Antibody Fv substitutions against a Bacteroidota acylphosphatase

Target acylphosphatase: MEHINITISGRVQGVWFRKYTQTQAIKLGIKGFVKNLPDGSVYAEAEAEQPILDRFIAWCYVGSPLSSVKEVKWEQGDVQHFSAFEIR

Starting Fv: VH: EVQLVESGGGLVQPGGSLRLSCAASGFTSDINLTHWVRQAPGKGLEWVAAILLSSGSPYYADSVKGRFTISADTSKNTAYLQMNSLRAEDTAVYYCSRLSNYLAFEVWGQGTLVTVSS VL: DIQMTQSPSSLSASVGDRVTITCRASQDKVKRVAWYQQKPGKAPKLLIYSTSYLQSGVPSRFSGSRSGTDFTLTISSLQPEDFATYYCQQMRNYLVTFGQGTKVEIK

Predicted starting complex, target first:
């Protein structure tokens, strides 16, 4: 069980990004949350086994169909034990 | 069949330029983050640059910033490495690779040799 | 800057030997690595991703592990086709770093 904090930059708000992120997280069995940040980026925290988190990171480089992802940054963090994957 | 083919290598004088190509075929992966990795004769692997094909966002190693430019033509499924102001230490085999969904270099091309010499 | 330091730089071994190669990360931020095998004149071949997971088609005699900042590749019983150079690799964000390599030679 690992935890990542991830920030996605580009044209990533107003393009259903958070909904697509939640759908992917549920498909992969990932717990956590995703939210929009005031600077126009999307922020997520995700918990799963590392190979599953790496698949999630790979998806973030693709993003939602109408998005244009320019940068994905992630860091390992402490496990919080999320019970679901929420849009905040 | 998944393939990457590099081309454009050759002999060039110091200060010269070359453009490398990495043509991709057969890929079904969702991620399209294409990388260049080089290997000097008798030396190890050194990451050079990457491009996220969907947005055209480039990334560079410090050793090549300002001299190399990575680009892509999505209609040809091809990435390019424009190498300017070449130096002897740029002599290497240049490989391209695409990042897998597990963030590892699963598929590599055969490499193209760049020799920078007087 | 993240550095990946491999040890040993080279080793000599016989068929059937257990071989261990270590890759040390300069920072605790490195949580997983990939391992590659490279033979002369060939492109690298992915062996292990995410520290311990075998790539499809890789023999089970290869294994990977982590202890703190030390990552280890083990070949449990060396075969003739395993004489090659091995590299570790980390990626954080877009930044990729390889270890300097470990050459495994016939004794």
């Amino acid at each position: 069980m690992e935890h990542i904090n991830i920030t996605i930059s580009g044209r990533v708000q107003g393009v259903w990004f958070r909904k697509y992120t939640q759908t992917q997280a549920i498909k992969l069995g990932i717990k956590g949350f995703v939210k929009n940040l005031p600077d126009g980026s999307v922020y997520a925290e995700a918990e799963a086994e590392q190979p599953i988190l790496d698949r999630f990171i790979a998806w973030c480089y693709v993003g939602s169909p109408l998005s244009s992802v320019k940068e994905v940054k992630w860091e390992q963090g402490d496990v919080q034990h999320f019970s679901a994957f929420e849009i905040r | 069949e998944v393939q990457l083919v590099e081309s454009g290598g050759g002999l060039v004088q110091p200060g010269g330029s070359l453009r490398l190509s990495c043509a991709a075929s057969g890929f079904t992966s969702d991620i399209n983050l294409t990388h260049w990795v080089r290997q000097a004769p008798g030396k190890g692997l050194e990451w050079v640059a990457a491009i996220l094909l969907s947005s055209g966002s480039p990334y560079y190693a410090d050793s090549v910033k300002g001299r190399f430019t990575i680009s892509a033509d999505t209609s040809k499924n091809t990435a390019y490495l424009q190498m300017n102001s070449l130096r002897a230490e740029d002599t290497a085999v240049y490989y391209c690779s695409r990042l897998s969904n597990y963030l590892a270099f699963e598929v590599w091309g055969q490499g193209t040799l760049v020799t920078v010499s007087s | 800057d993240i550095q990946m330091t491999q040890s040993p730089s080279s080793l000599s071994a016989s068929v059937g030997d257990r071989v261990t190669i270590t890759c040390r990360a300069s920072q605790d931020k490195v949580k997983r690595v990939a391992w590659y095998q490279q033979k002369p004149g060939k492109a690298p071949k992915l062996l292990i991703y995410s520290t311990s997971y075998l790539q499809s088609g890789v023999p089970s005699r290869f294994s990977g592990s982590r202890s703190g900042t030390d990552f280890t590749l083990t070949i449990s019983s060396l075969q003739p086709e395993d004489f090659a150079t091995y590299y570790c690799q980390q990626m954080r964000n877009y930044l990729v770093t390889f270890g300097q390599g470990t050459k495994v030679e016939i004794k």

The site comprised a helix face running from Gln50 to Val62, the neighboring loop and strand from Ser68 to Gln76, and the strand bearing Glu2. Binder residues are labeled VH or VL, and residues without a chain label belong to the target. Numbering is sequential along each chain. All structures and binding outcomes here were predicted by computation, and none was measured.

Mutant 1. VL N93D replaced a CDR-L3 asparagine that lay against Lys73 and hydrogen-bonded to the Trp74 backbone and, through its own backbone, to Tyr61. The calculation disfavored it relative to the starting design. Aspartate kept these interactions, and VL Arg92 gained a bond to the Trp74 backbone, so the contacts did not explain the setback.

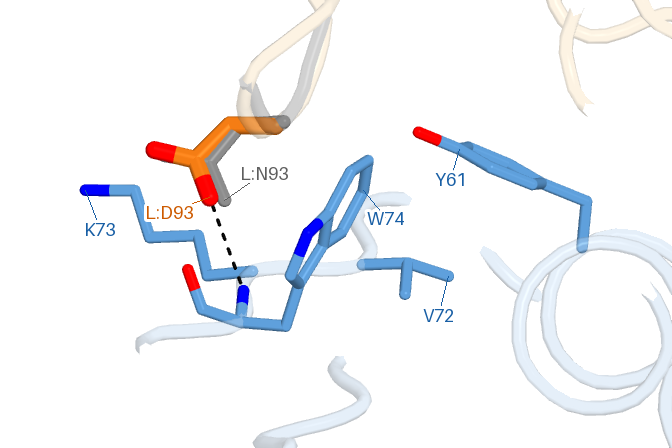
VL N93D near Tyr61, Lys73 and Trp74, with the old side chain gray, the new one orange and target residues blue. Throughout, dashed lines are the polar contacts of just the one model drawn; the discussion ignores those that don't recur across predictions.

Mutant 2. VL Y53L changed a CDR-L2 tyrosine that rested on Pro51. The calculation rated it about level with the starting design. Leucine covered Pro51 too, suggesting that this nonpolar contact did not require an aromatic ring.

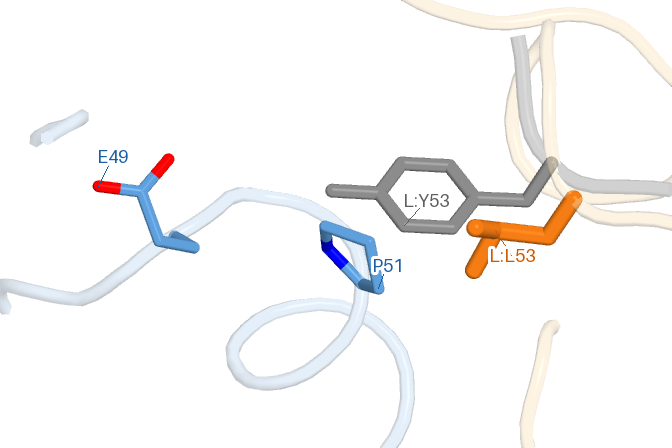
VL Y53L beside Glu49 and Pro51.

Mutant 3. VL K31R exchanged a CDR-L1 lysine that lay along Gln76. It was favored by the calculation and became the best design so far. Arginine retained that contact and formed a salt bridge with Glu2, probably because its longer side chain and broad guanidinium group reached the carboxylate more easily.

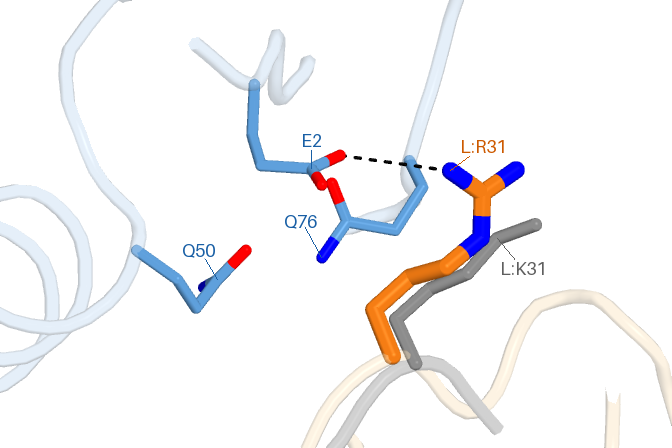
VL K31R with Glu2, Gln50 and Gln76.

Mutant 4. VL N93P altered the asparagine that contacted Tyr61, Lys73 and Trp74. The calculation was indifferent, and proline was not kept. It lost the hydrogen bonds but nestled against Lys73 and Trp74. Either this packing compensated or the bonds had contributed little.

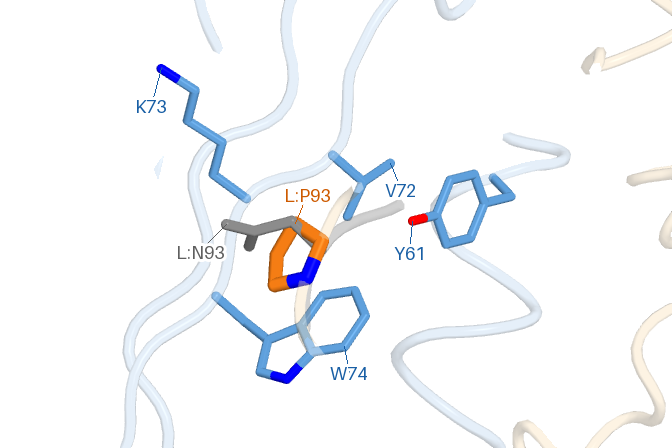
VL N93P among Tyr61, Val72, Lys73 and Trp74.

Mutant 5. VH L52T replaced a CDR-H2 leucine seated against Tyr61 and Val69. The calculation disfavored it against the best design so far. Threonine lost Tyr61 and only grazed Val69, so it was probably too short, and perhaps too polar, for this hydrophobic patch.

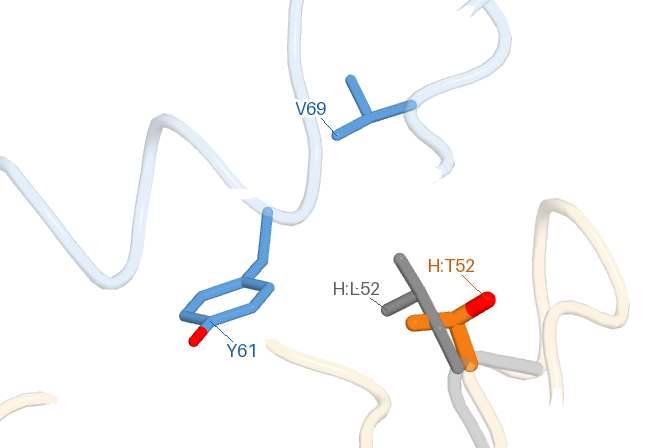
VH L52T facing Tyr61 and Val69.

Mutant 6. VL R92Q changed a CDR-L3 arginine that made only glancing contact with Trp74 and Glu75. The calculation favored this mutant, which carried forward alongside VL K31R. Glutamine hydrogen-bonded to the Trp74 backbone, while VL Arg31 and VL Thr51 gained bonds to Gln50. A neutral amide plausibly suited the strand edge, although the gain may have come partly from those more distant adjustments.

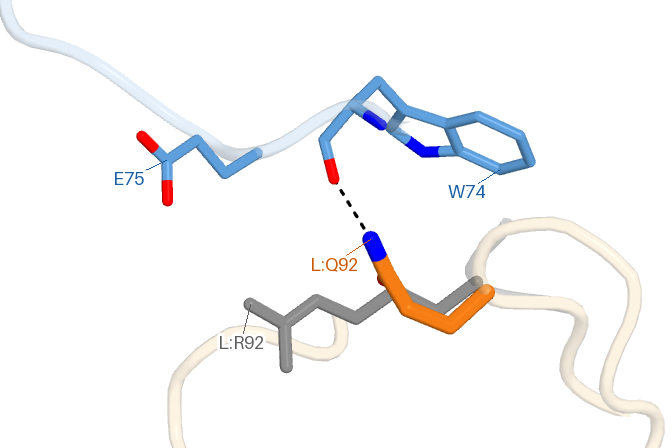
VL R92Q next to Trp74 and Glu75.

Mutant 7. VH S57N replaced a CDR-H2 serine in contact with Lys70. The prediction was essentially unchanged, and serine stayed. Asparagine kept the contact and bonded to the Lys70 backbone. Serine had made such a bond in the starting model, so asparagine may have offered little that was new.

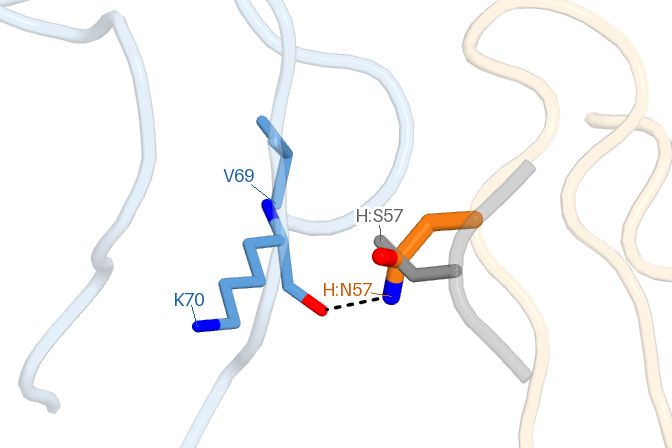
VH S57N alongside Val69 and Lys70.

Mutant 8. VL N93D was made again, now with VL K31R and VL R92Q present, and the asparagine still touching Tyr61, Lys73 and Trp74. It came out neutral in the calculation and was not retained. Aspartate again preserved the contacts. The difference from mutant 1 could have reflected the changed background or variability in the prediction.

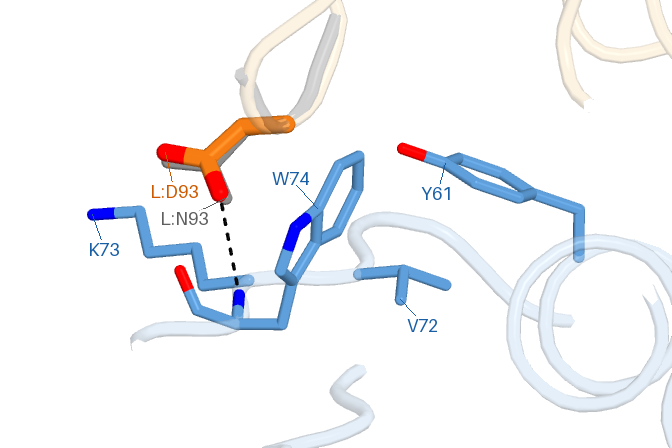
VL N93D with Tyr61, Val72, Lys73 and Trp74.

Mutant 9. VL Y94R exchanged a CDR-L3 tyrosine that leaned on Glu71. The calculation showed no preference, so tyrosine remained. Arginine formed a salt bridge with Glu71 but also approached the positively charged Lys73, and attraction and repulsion may have canceled.

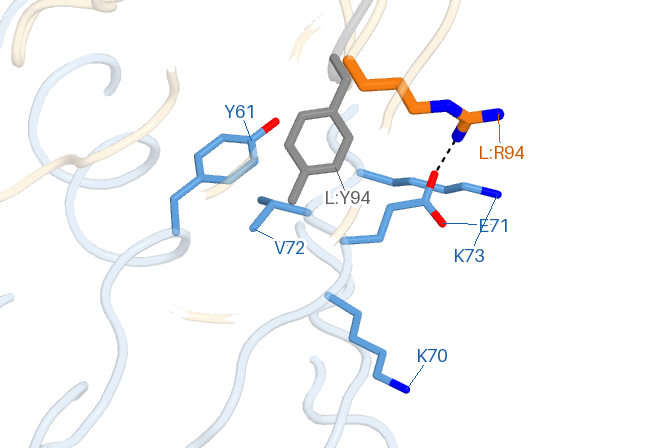
VL Y94R near Tyr61, Glu71 and Lys73.

Mutant 10. VH S54G removed a CDR-H2 side chain that just brushed Tyr61. The mutant roughly tied with the best design so far and was set aside. Glycine made no lasting target contact, while VH Ser55 came to rest against Lys70. The original serine apparently contributed little.

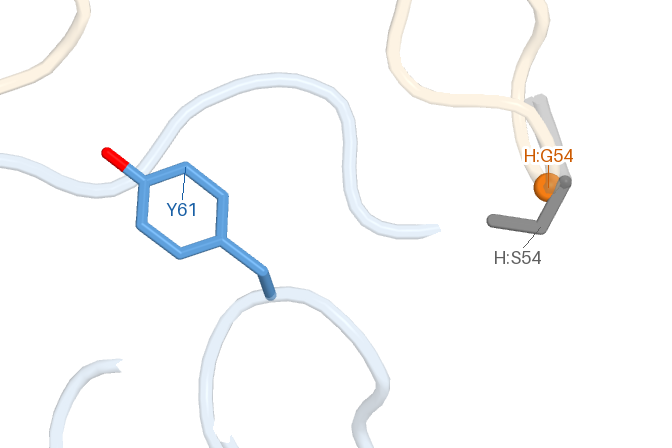
VH S54G near Tyr61.

Mutant 11. VL Y94L altered the tyrosine lying against Glu71. It was neither favored nor disfavored by the calculation and was not kept. Leucine contacted Tyr61 instead, but VL Met91 and VL Asn93 lost their interactions with that residue. The new hydrophobic contact seemed merely to replace existing ones.

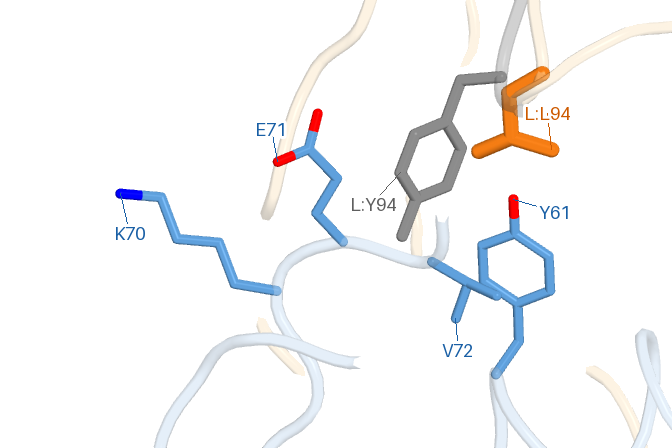
VL Y94L with Tyr61, Lys70, Glu71 and Val72.

Mutant 12. VH D30P replaced a CDR-H1 aspartate in marginal contact with Val62. The calculation registered no real change, and aspartate stayed. Proline had no persistent target contact, although VH Leu52 and VH Ser55 settled against Lys70. The position was probably too peripheral to matter much.

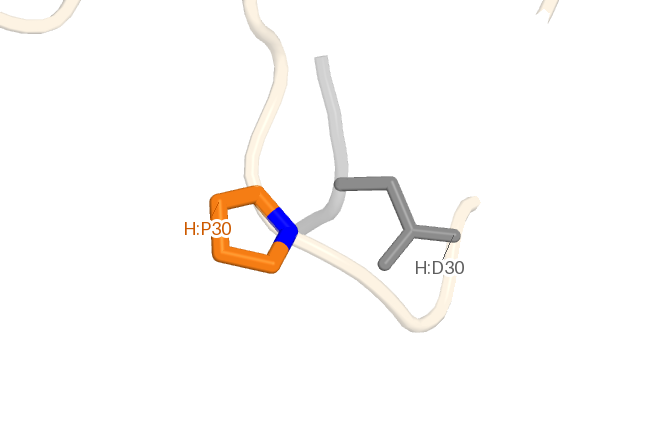
VH D30P, with no target residue close enough to be drawn.

Mutant 13. VH I31F enlarged a CDR-H1 isoleucine that, in the best design so far, touched Ala58. The calculation favored it, and it joined the retained VL substitutions. Phenylalanine spread across Ala58, Tyr61 and Val62, and fuller coverage of this nonpolar helix face was the likely benefit. Elsewhere, VL Arg32 gained contacts with Ile57, Trp74 and Gln76, while VH Leu52 lost Val69.

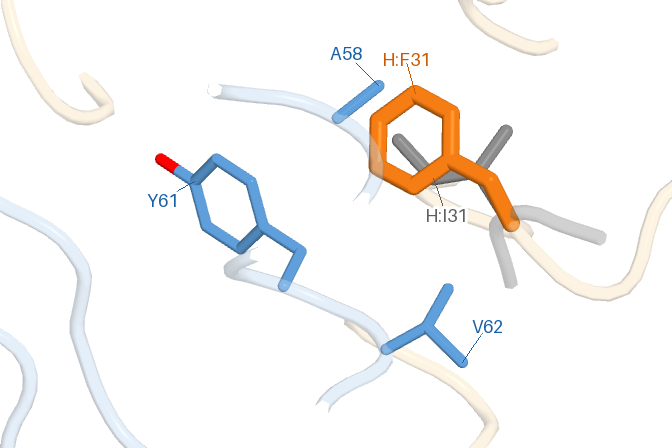
VH I31F against Ala58, Tyr61 and Val62.

Mutant 14. VH L52V shortened the leucine, which now rested on Tyr61. This was disfavored by the calculation, so leucine remained. Valine only skimmed Tyr61, Val69 and Lys70. VH Asn32 gained contact with Val62, but VH Phe31 lost Tyr61 and Val62, and VL Arg32 lost a salt bridge to Glu2. Since nonpolar valine and polar threonine both fell behind, their short, beta-branched shape was a likelier cause than polarity.

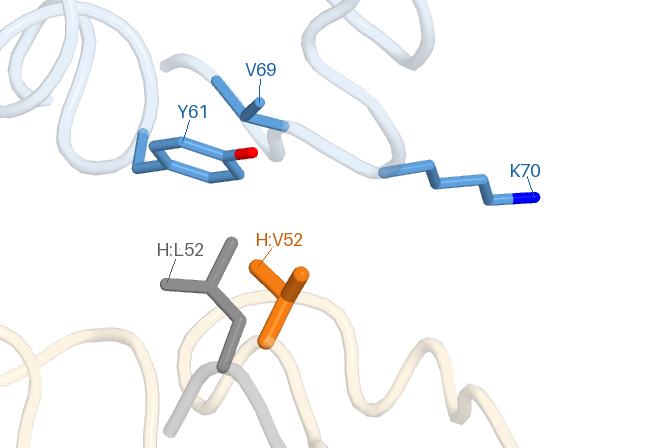
VH L52V facing Tyr61, Val69 and Lys70.

Mutant 15. VL T51E replaced a CDR-L2 threonine hydrogen-bonded to Gln50. The calculation found the two comparable, and threonine was retained. Glutamate kept the bond and lay closer against Gln50, but VL Arg31 and VL Ser50 lost their contacts there. VL Lys29 reached Gln76, and the Glu2 salt bridge passed from VL Arg32 to VL Arg31. Gains and losses appeared to balance.

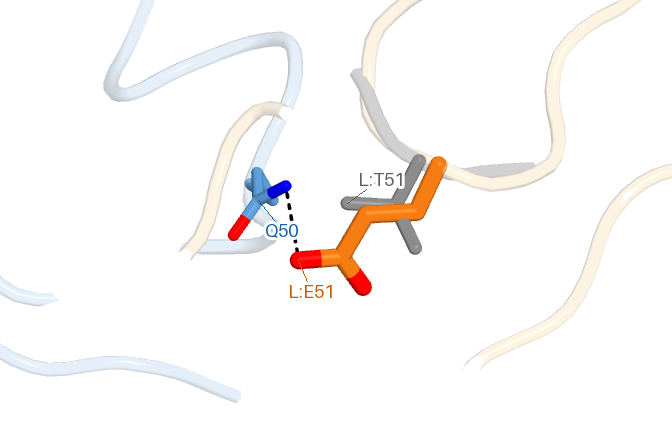
VL T51E beside Gln50.

Mutant 16. VL T51Q changed the same threonine bonded to Gln50. The outcome was about even in the calculation, and glutamine was not adopted. It made only faint contact with Gln50, suggesting that the hydrogen bond was dispensable.

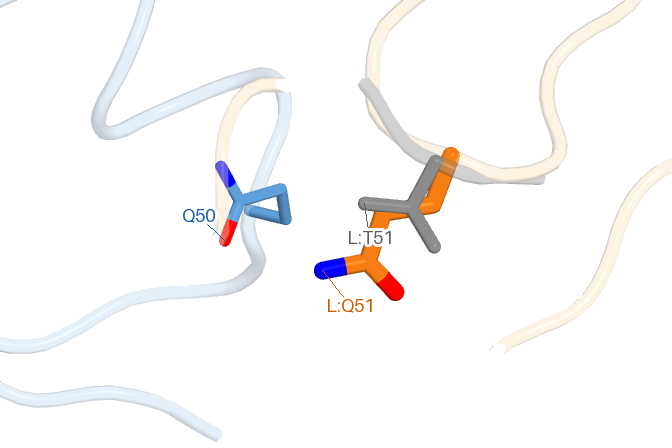
VL T51Q beside Gln50.

Mutant 17. VH L103D replaced a CDR-H3 leucine nestled against Asp54, Ile57 and Ala58. The calculation strongly disfavored it, and leucine stayed. The complex could not be modeled reliably, so no new contacts could be assigned. Judging from the earlier structure, aspartate would have removed hydrophobic packing and buried a negative charge beside Asp54.

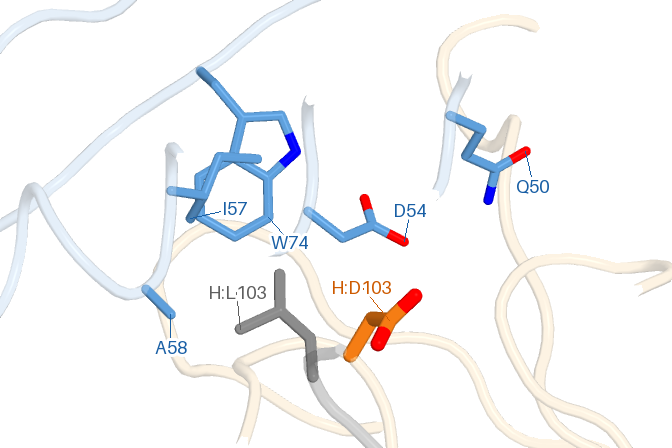
VH L103D laid onto the earlier design's pose, with Asp54, Ile57, Ala58 and Trp74.

The best design overall was mutant 13, combining VL K31R + VL R92Q + VH I31F. The calculation strongly favored it over the starting design, and its interface was predicted with confidence.

Final Fv: VH: EVQLVESGGGLVQPGGSLRLSCAASGFTSDFNLTHWVRQAPGKGLEWVAAILLSSGSPYYADSVKGRFTISADTSKNTAYLQMNSLRAEDTAVYYCSRLSNYLAFEVWGQGTLVTVSS VL: DIQMTQSPSSLSASVGDRVTITCRASQDKVRRVAWYQQKPGKAPKLLIYSTSYLQSGVPSRFSGSRSGTDFTLTISSLQPEDFATYYCQQMQNYLVTFGQGTKVEIK

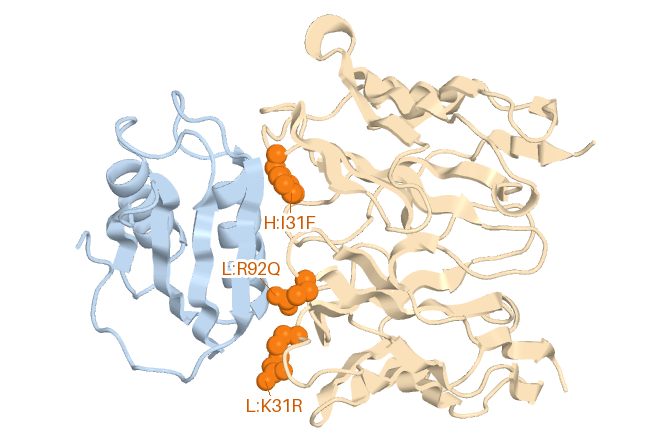
The final complex, with the target pale blue, the binder pale orange and side chains that differ from the start as orange spheres.

The predictions favored substantial hydrophobic side chains over the target's Ile57, Ala58, Tyr61 and Val62: phenylalanine at VH 31 and leucine at VH 52 and VH 103. On the polar flank, they favored arginine at VL 31 and glutamine at VL 92, the latter bonding to the Trp74 backbone. In the final model VL Arg31 contacted Gln50 and Gln76, while VL Arg32 supplied the salt bridges to Glu2 and Asp54. VL Arg32 was never varied, nor were VH Ser55 and VH Tyr59, which bonded to the backbone of Val69 and Lys70, so their importance was untested.

VH 30, 54 and 57 and VL 51, 53 and 94 tolerated the alternatives tried, and an added salt bridge or hydrogen bond did not guarantee a predicted gain. Aspartate at VL 93 was neutral at best. The predictions argued most clearly against short, beta-branched residues at VH 52 and, above all, against aspartate at VH 103, next to the target's Asp54.